The target, an HI1506-related protein from Pseudomonadota: MPQFIRITAKPREGFRRAGMHHPATAVDHPIDTLSDEDIAALKGEPRLIVETVEIDTPAPAKKVPAKKVAQTK

The starting antibody Fv: VH: EVQLLESGGGLVQPGGSLRLSCAASGFTLSRQLISWVRQAPGKGLEWVSAIIGRGSYAYYADSVKGRFTISRDNSKNTLYLQMNSLRAEDTAVYYCARFTLFGSDGRTLWGRGTLVTVSS VL: QSVLTQPPSVSAAPGQKVTISCSGSSSNIGYLGISWYQQLPGTAPKLLIYDNDQRPSGIPDRFSGSKSGTSATLGITGLQTGDEADYYCGTLVSGNISRVFGGGTKLTVL

Structure prediction before any mutation:
Amino acid sequence: MPQFIRITAKPREGFRRAGMHHPATAVDHPIDTLSDEDIAALKGEPRLIVETVEIDTPAPAKKVPAKKVAQTK
Amino acid sequence: EVQLLESGGGLVQPGGSLRLSCAASGFTLSRQLISWVRQAPGKGLEWVSAIIGRGSYAYYADSVKGRFTISRDNSKNTLYLQMNSLRAEDTAVYYCARFTLFGSDGRTLWGRGTLVTVSS
Amino acid sequence: QSVLTQPPSVSAAPGQKVTISCSGSSSNIGYLGISWYQQLPGTAPKLLIYDNDQRPSGIPDRFSGSKSGTSATLGITGLQTGDEADYYCGTLVSGNISRVFGGGTKLTVL
């Protein structure tokens, strides 16, 4: 199974790190697209949730459903 | 100098086969997301295929699934596209491209393209 | 099924400004950043803008990008005859492996 890095920004507006803006929804990136320095920077960033996953076909990121977002505000 | 160079294009009849090559120089293909993108004459850009996981995992546009096979030979630092059951609509310039998602953006790279013409 | 829609052509005189639009959906432009590519006649595409509004080194600041919702815009000010080219927007789909591109916009400088 290919490796992906799953990144979710904690701030609702997202967070820019490692040369890219990360949304507040989980997004899978092929680990092949990152240098070791980028991986370390992402994993060490307190404003990002970062995990390594093994999946055949990544799902596209999904926005938090509007009904659920309205309930949390 | 960092380069991608495509080769193997030519004229082929419908139903025929052709193998394209993309030789990388100045960097190693391993740990890179390299893709094939094509452009039909007078038309726009269309993503075709990509390979990850040291050449073990391949992804295809629906229009080419089952007919095209992407592969990579790391010892030759070369990406391939095997095209079978070719159709007239496959006529295009085929580019290989390295797309950079993270880090410095100056590393996005396109080859020169190689022309494939599918015609009777 | 992500389709990015661009006008087929735009034109303006040297020194003027143009904008080129790119309309998509929440599964592409609304999901991740958009890139813009310039293709001069007879050449391969070249990256102009990435991540909505970022310029690579060597791209002059008269090229600019923006995004609002599911729509993006490339702006070119101080038009030069050398800007005459095809311009494509592009973005990632299917978990950042595949790409989708707009149909392209031919810029004529007259």

Residues are numbered sequentially along each chain. The site spans target strands carrying M20, H22, V27 and H29, helical residues between D32 and L42, and loops including the N-terminus. Heavy CDR-H3 reaches a largely hydrophobic patch around target M20 and L34, while the light chain lies along the strands. All structures and binding effects here are computed, not measured.

Trial 1 makes the replacements heavy F102→I/light Y31→E. The phenylalanine sits among target I7, M20, H22, H29, L34 and L42, and the tyrosine touches target V27 and A61. Computed binding goes down, and no reliable pose emerges. Removing both aromatic rings probably costs nonpolar contact.

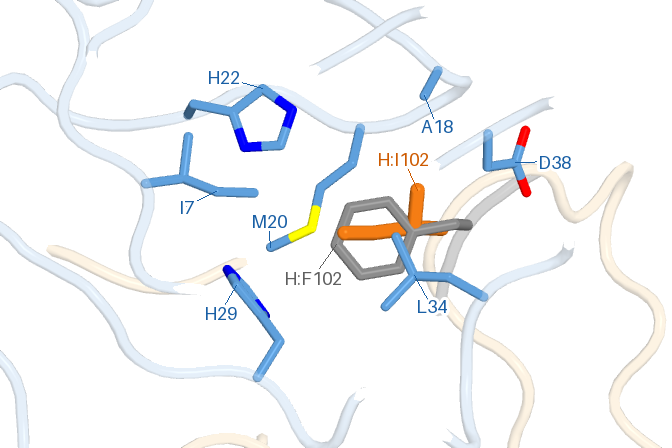
Heavy F102→I near target M20, H22 and L34, with the old side chain gray, the new one orange and target residues blue. Throughout, dashed lines are the polar contacts of just the one model drawn; the text goes by what most predictions agree on, which may be fewer bonds.

Trial 2 tries heavy Q32→E/heavy F102→S/light S94→I. Beside F102 in its patch, the other two only graze target D32 and P58, respectively. The variant ranks worse and cannot be placed with confidence. Serine may leave the patch unfilled, and glutamate may repel target D32.

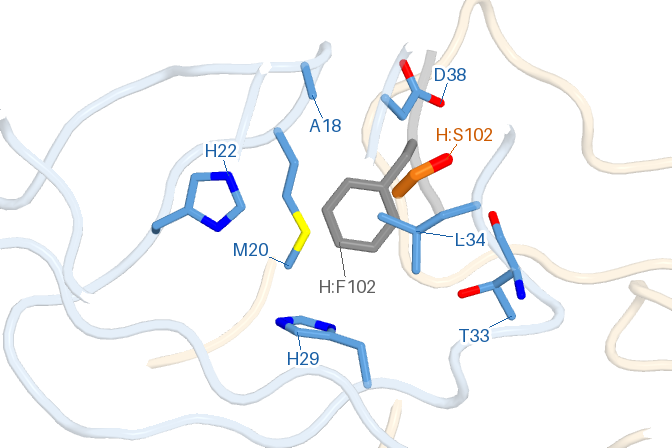
Heavy F102→S near target M20, H29 and L34.

In trial 3, heavy I52→L/light N96→G, the isoleucine starts against target P2, and the asparagine hydrogen-bonds to target H29 and the D28 backbone. The variant is predicted to bind more tightly and becomes the working design. Leucine keeps the P2 contact, while glycine merely brushes target P30. The pose shifts: heavy L33 gains contact with target P30 and D32, including a backbone hydrogen bond to D32, and light L32 leaves target M20. This reseating may outweigh the lost bonds, though neither replacement is tested alone.

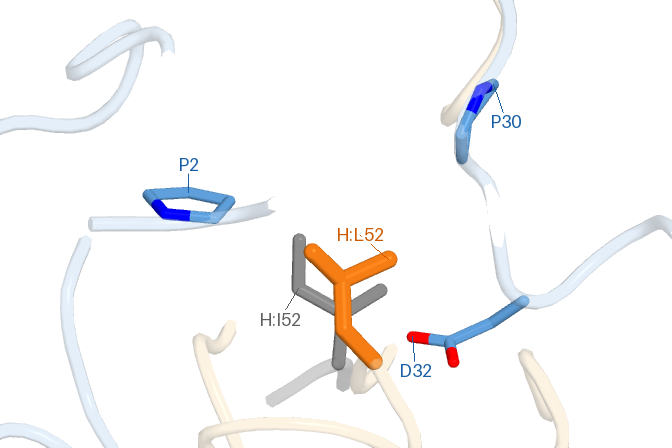
Heavy I52→L beside target P2, P30 and D32.

Trial 4 combines heavy R31→N/heavy L52→I/light Y31→S. The arginine forms a salt bridge with target D36, and the others touch target P2 and V27, respectively. Computed binding falls sharply, leaving the pose uncertain. Losing the charge pair is one plausible cause.

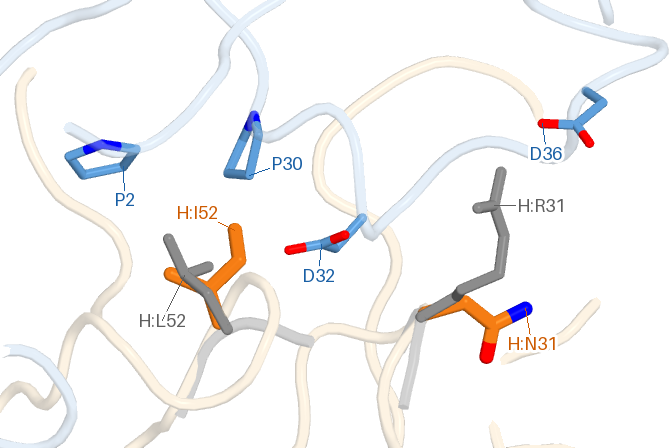
Heavy R31→N/heavy L52→I with target P2, P30, D32 and D36.

Trial 5 is heavy G103→L/light I97→T. The glycine makes a backbone hydrogen bond with target A18, and the isoleucine lightly touches target F4, P30 and T57. The pair is predicted to destabilize the complex, and no dependable pose results. A side chain at heavy 103 may hinder the close backbone approach.

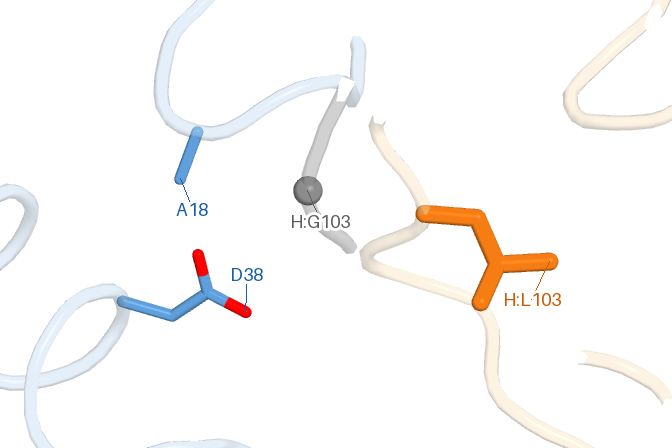
Heavy G103→L near target A18 and D38.

Trial 6 introduces heavy L33→T/heavy Y57→G/light G95→M. The leucine rests against target P30, D32 and T33, the tyrosine covers target M1 and P2 and bonds to the M1 backbone, and the glycine skims target F4, D28 and P30. The variant ranks far worse, with its placement unresolved. Shrinking both heavy side chains probably removes useful packing.

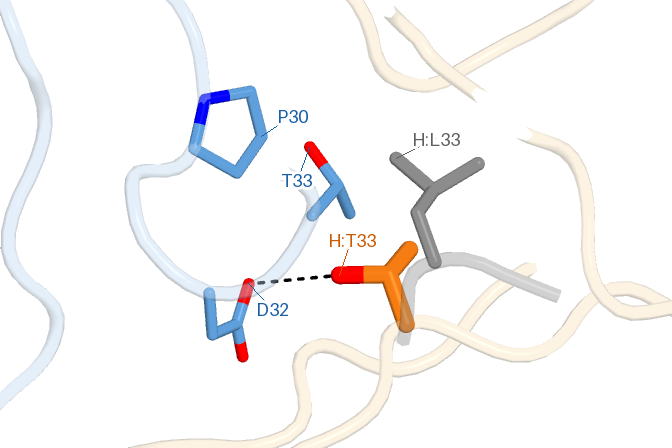
Heavy L33→T beside target P30, D32 and T33.

Trial 7 tests heavy L52→K/heavy S56→W/heavy F102→L. The leucine touches target P2, the serine has no lasting contact, and the phenylalanine meets target M20, H22, H29 and L34. Predicted binding is much weaker, and no clear pose forms. Leucine may not match the flat ring, and lysine brings charge to a nonpolar contact.

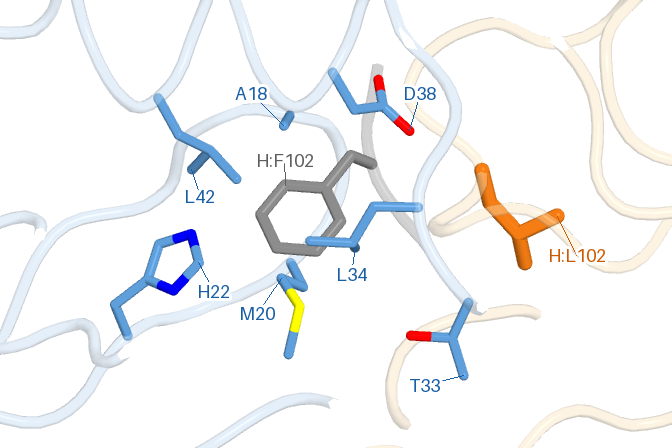
Heavy F102→L among target M20, H22, L34 and L42.

Trial 8 brings heavy G53→S/heavy Y59→R/heavy G103→E. The glycines bond through their backbones to target D32 and A18, respectively, while the tyrosine grazes target P2, T57 and P58. Computed binding goes down steeply, without a trustworthy pose. Added side chains could disturb those backbone contacts, and glutamate might repel nearby target D38.

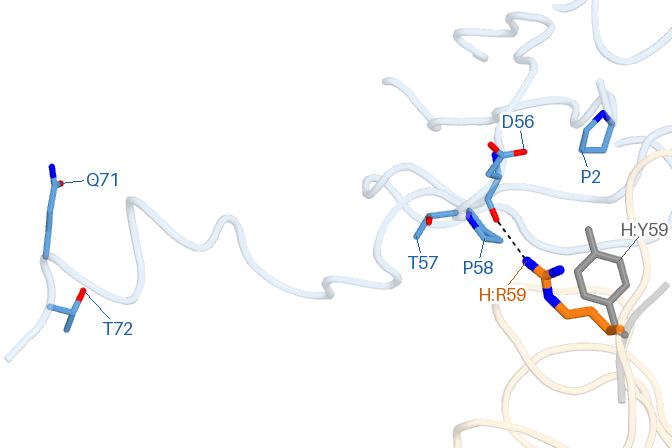
Heavy Y59→R near target P2, T57 and P58.

Trial 9 makes heavy L33→F/light D51→M/light G95→I. L33 and G95 both lie near target P30, while the aspartate forms a salt bridge with target R16, touches M20 and bonds to the H21 backbone. The set is predicted to destabilize the complex greatly, and the pose is undetermined. Methionine cannot replace those polar interactions, and the other two may crowd the interface.

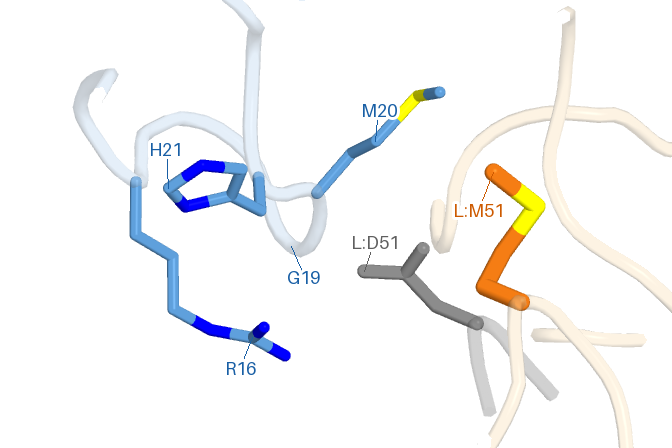
Light D51→M beside target R16, M20 and H21.

In trial 10, heavy Y57→R/light S94→Y, the tyrosine being replaced holds target M1 and P2, and the serine makes no steady contact. The variant ranks worse and has no convincing pose. Arginine, like glycine earlier, lacks the ring that may suit the target's N-terminus.

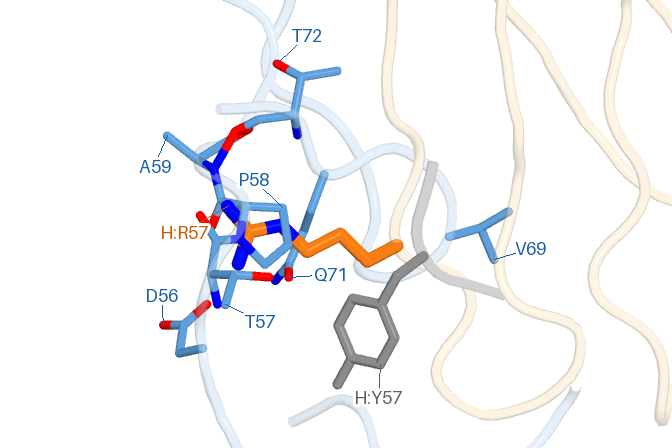
Heavy Y57→R with target T57, P58 and A59.

Trial 11 applies heavy S56→M/heavy A58→L/heavy F102→S. Of these residues, only F102 consistently touches the target, around M20 and L34. The variant is predicted to bind far more weakly and is not reliably placed. An emptied patch is again a likely contributor.

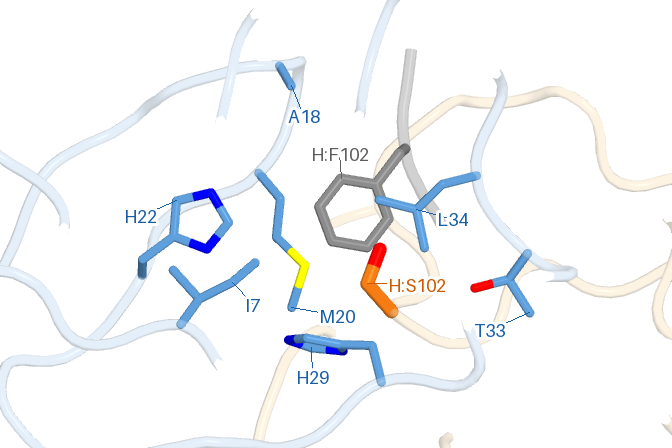
Heavy F102→S near target I7, M20, H22 and L34.

Trial 12 joins heavy L52→I/heavy D105→G/light L32→Y. The heavy leucine touches target P2, the light leucine touches target V27, and the aspartate has no stable partner. Computed binding goes up, and all three enter the working design. The tyrosine keeps V27, adds target H29 and hydrogen-bonds to the D28 backbone. Isoleucine meets target D32, and glycine makes no lasting contact. In the shifted pose, light Y31 bonds to the target A26 backbone and light I97 reaches target P58, while heavy L33 loses target D32 and heavy R54 loses target I31. The ring's combination of packing and hydrogen bonding is a plausible source of the gain.

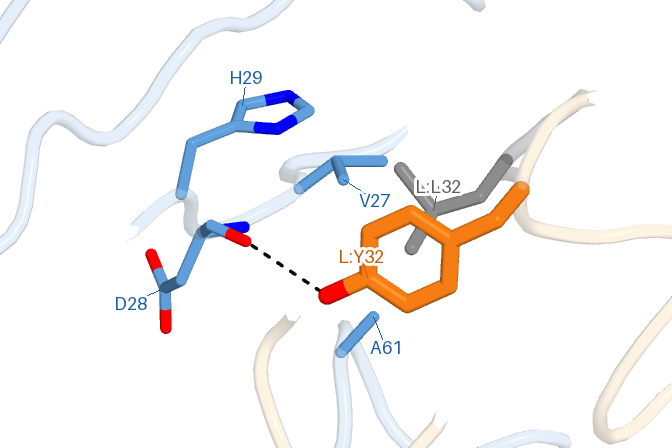
Light L32→Y against target V27, D28 and H29.

Trial 13 pairs heavy L101→P/light Y31→S. The leucine lies against target M20, and the tyrosine touches target V27 and bonds to the A26 backbone. The variant ranks much worse, with no credible pose. Proline may distort CDR-H3 right beside F102.

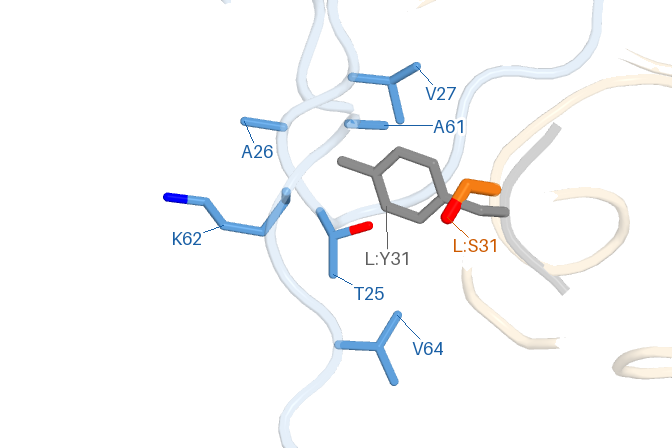
Light Y31→S near target T25, A26 and V27.

Trial 14 makes heavy S104→P/light Y31→S/light R99→Y. Only Y31 has steady contacts, with target A26 and V27. The set is predicted to stabilize the complex and is carried forward. Serine keeps V27 but loses the A26 bond, and the other two still make no steady contact. The pose moves, separating heavy L33, I52 and F102 from target P30, D32 and D38, respectively. The contacts do not explain the gain, though altered loop shape might. Since light Y31→S also appears in trials 4 and 13, those losses may owe more to its companions.

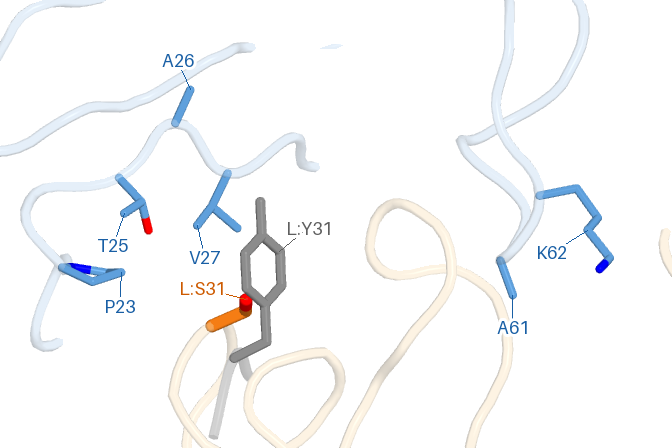
Light Y31→S with target P23, A26 and V27.

Trial 15 tries heavy L33→V/heavy G53→S/heavy F102→N. The leucine touches target T33, the glycine backbone bonds to target D32, and the phenylalanine fills its patch. Computed binding goes down. Valine and serine preserve their contacts. Asparagine touches target G19 and M20 and bonds to D38 and the A18 backbone, but gives up the rest of the patch, and heavy G103 loses its A18 bond. The new polar contacts apparently do not repay the lost packing.

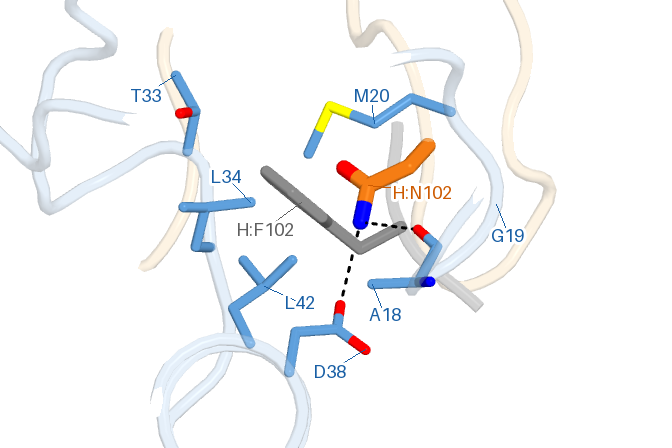
Heavy F102→N near target A18, G19, M20 and D38.

Trial 16 is heavy Q32→D/light S31→T/light S94→A. The glutamine grazes target D32, S31 touches target V27, and S94 brushes target A59. Predicted binding is far weaker. Threonine keeps V27, the other two lose their faint contacts, and heavy Y57 gains target K63. These small changes hardly explain so large a drop, though an acid near target D32 may be unfavorable, as in trial 2.

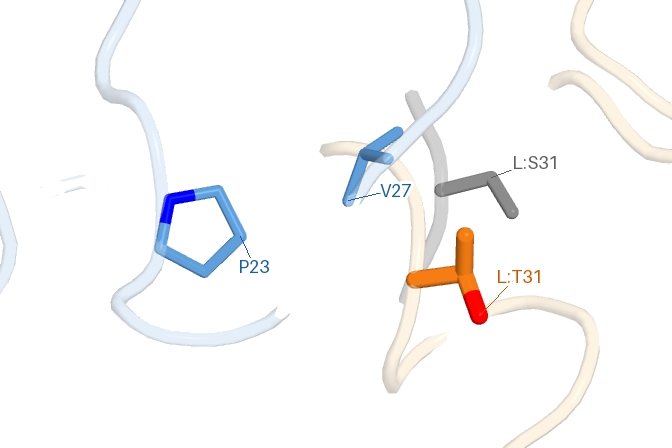
Light S31→T beside target P23 and V27.

The best design overall comes from trial 14 and ranks far better than the start, with moderate confidence in its predicted interface. It carries heavy S104→P/D105→G and light Y31→S/L32→Y/N96→G/R99→Y, with heavy 52 back at isoleucine.

Its sequence: VH: EVQLLESGGGLVQPGGSLRLSCAASGFTLSRQLISWVRQAPGKGLEWVSAIIGRGSYAYYADSVKGRFTISRDNSKNTLYLQMNSLRAEDTAVYYCARFTLFGPGGRTLWGRGTLVTVSS VL: QSVLTQPPSVSAAPGQKVTISCSGSSSNIGSYGISWYQQLPGTAPKLLIYDNDQRPSGIPDRFSGSKSGTSATLGITGLQTGDEADYYCGTLVSGGISYVFGGGTKLTVL

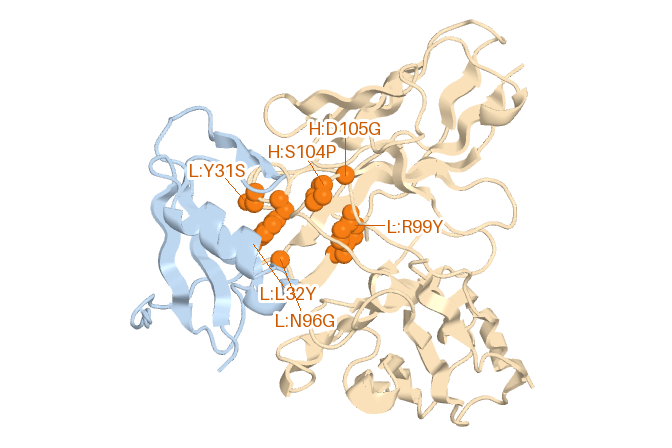
The final complex, target pale blue and binder pale orange, with side chains that differ from the start as orange spheres.

The predictions favor phenylalanine at heavy 102 for the patch around target M20, H22 and L34, flanked by heavy L101 and a glycine at heavy 103 whose backbone can reach target A18. They favor tyrosine at light 32 along target V27 to H29, tyrosine at heavy 57 over target M1 and P2, and aspartate at light 51 opposite target R16. Medium-sized aliphatic residues suit heavy 33 and 52, while the heavy 53 and 54 backbones hold target D32. Small residues are accommodated at light 31 and 96.

The predictions disfavor smaller or polar side chains at heavy 102, bulk at heavy 103 or light 95, proline at heavy 101, acids at heavy 32, and loss of the charged partner for target R16. Because every trial changes several residues, each preference is an inference from combinations.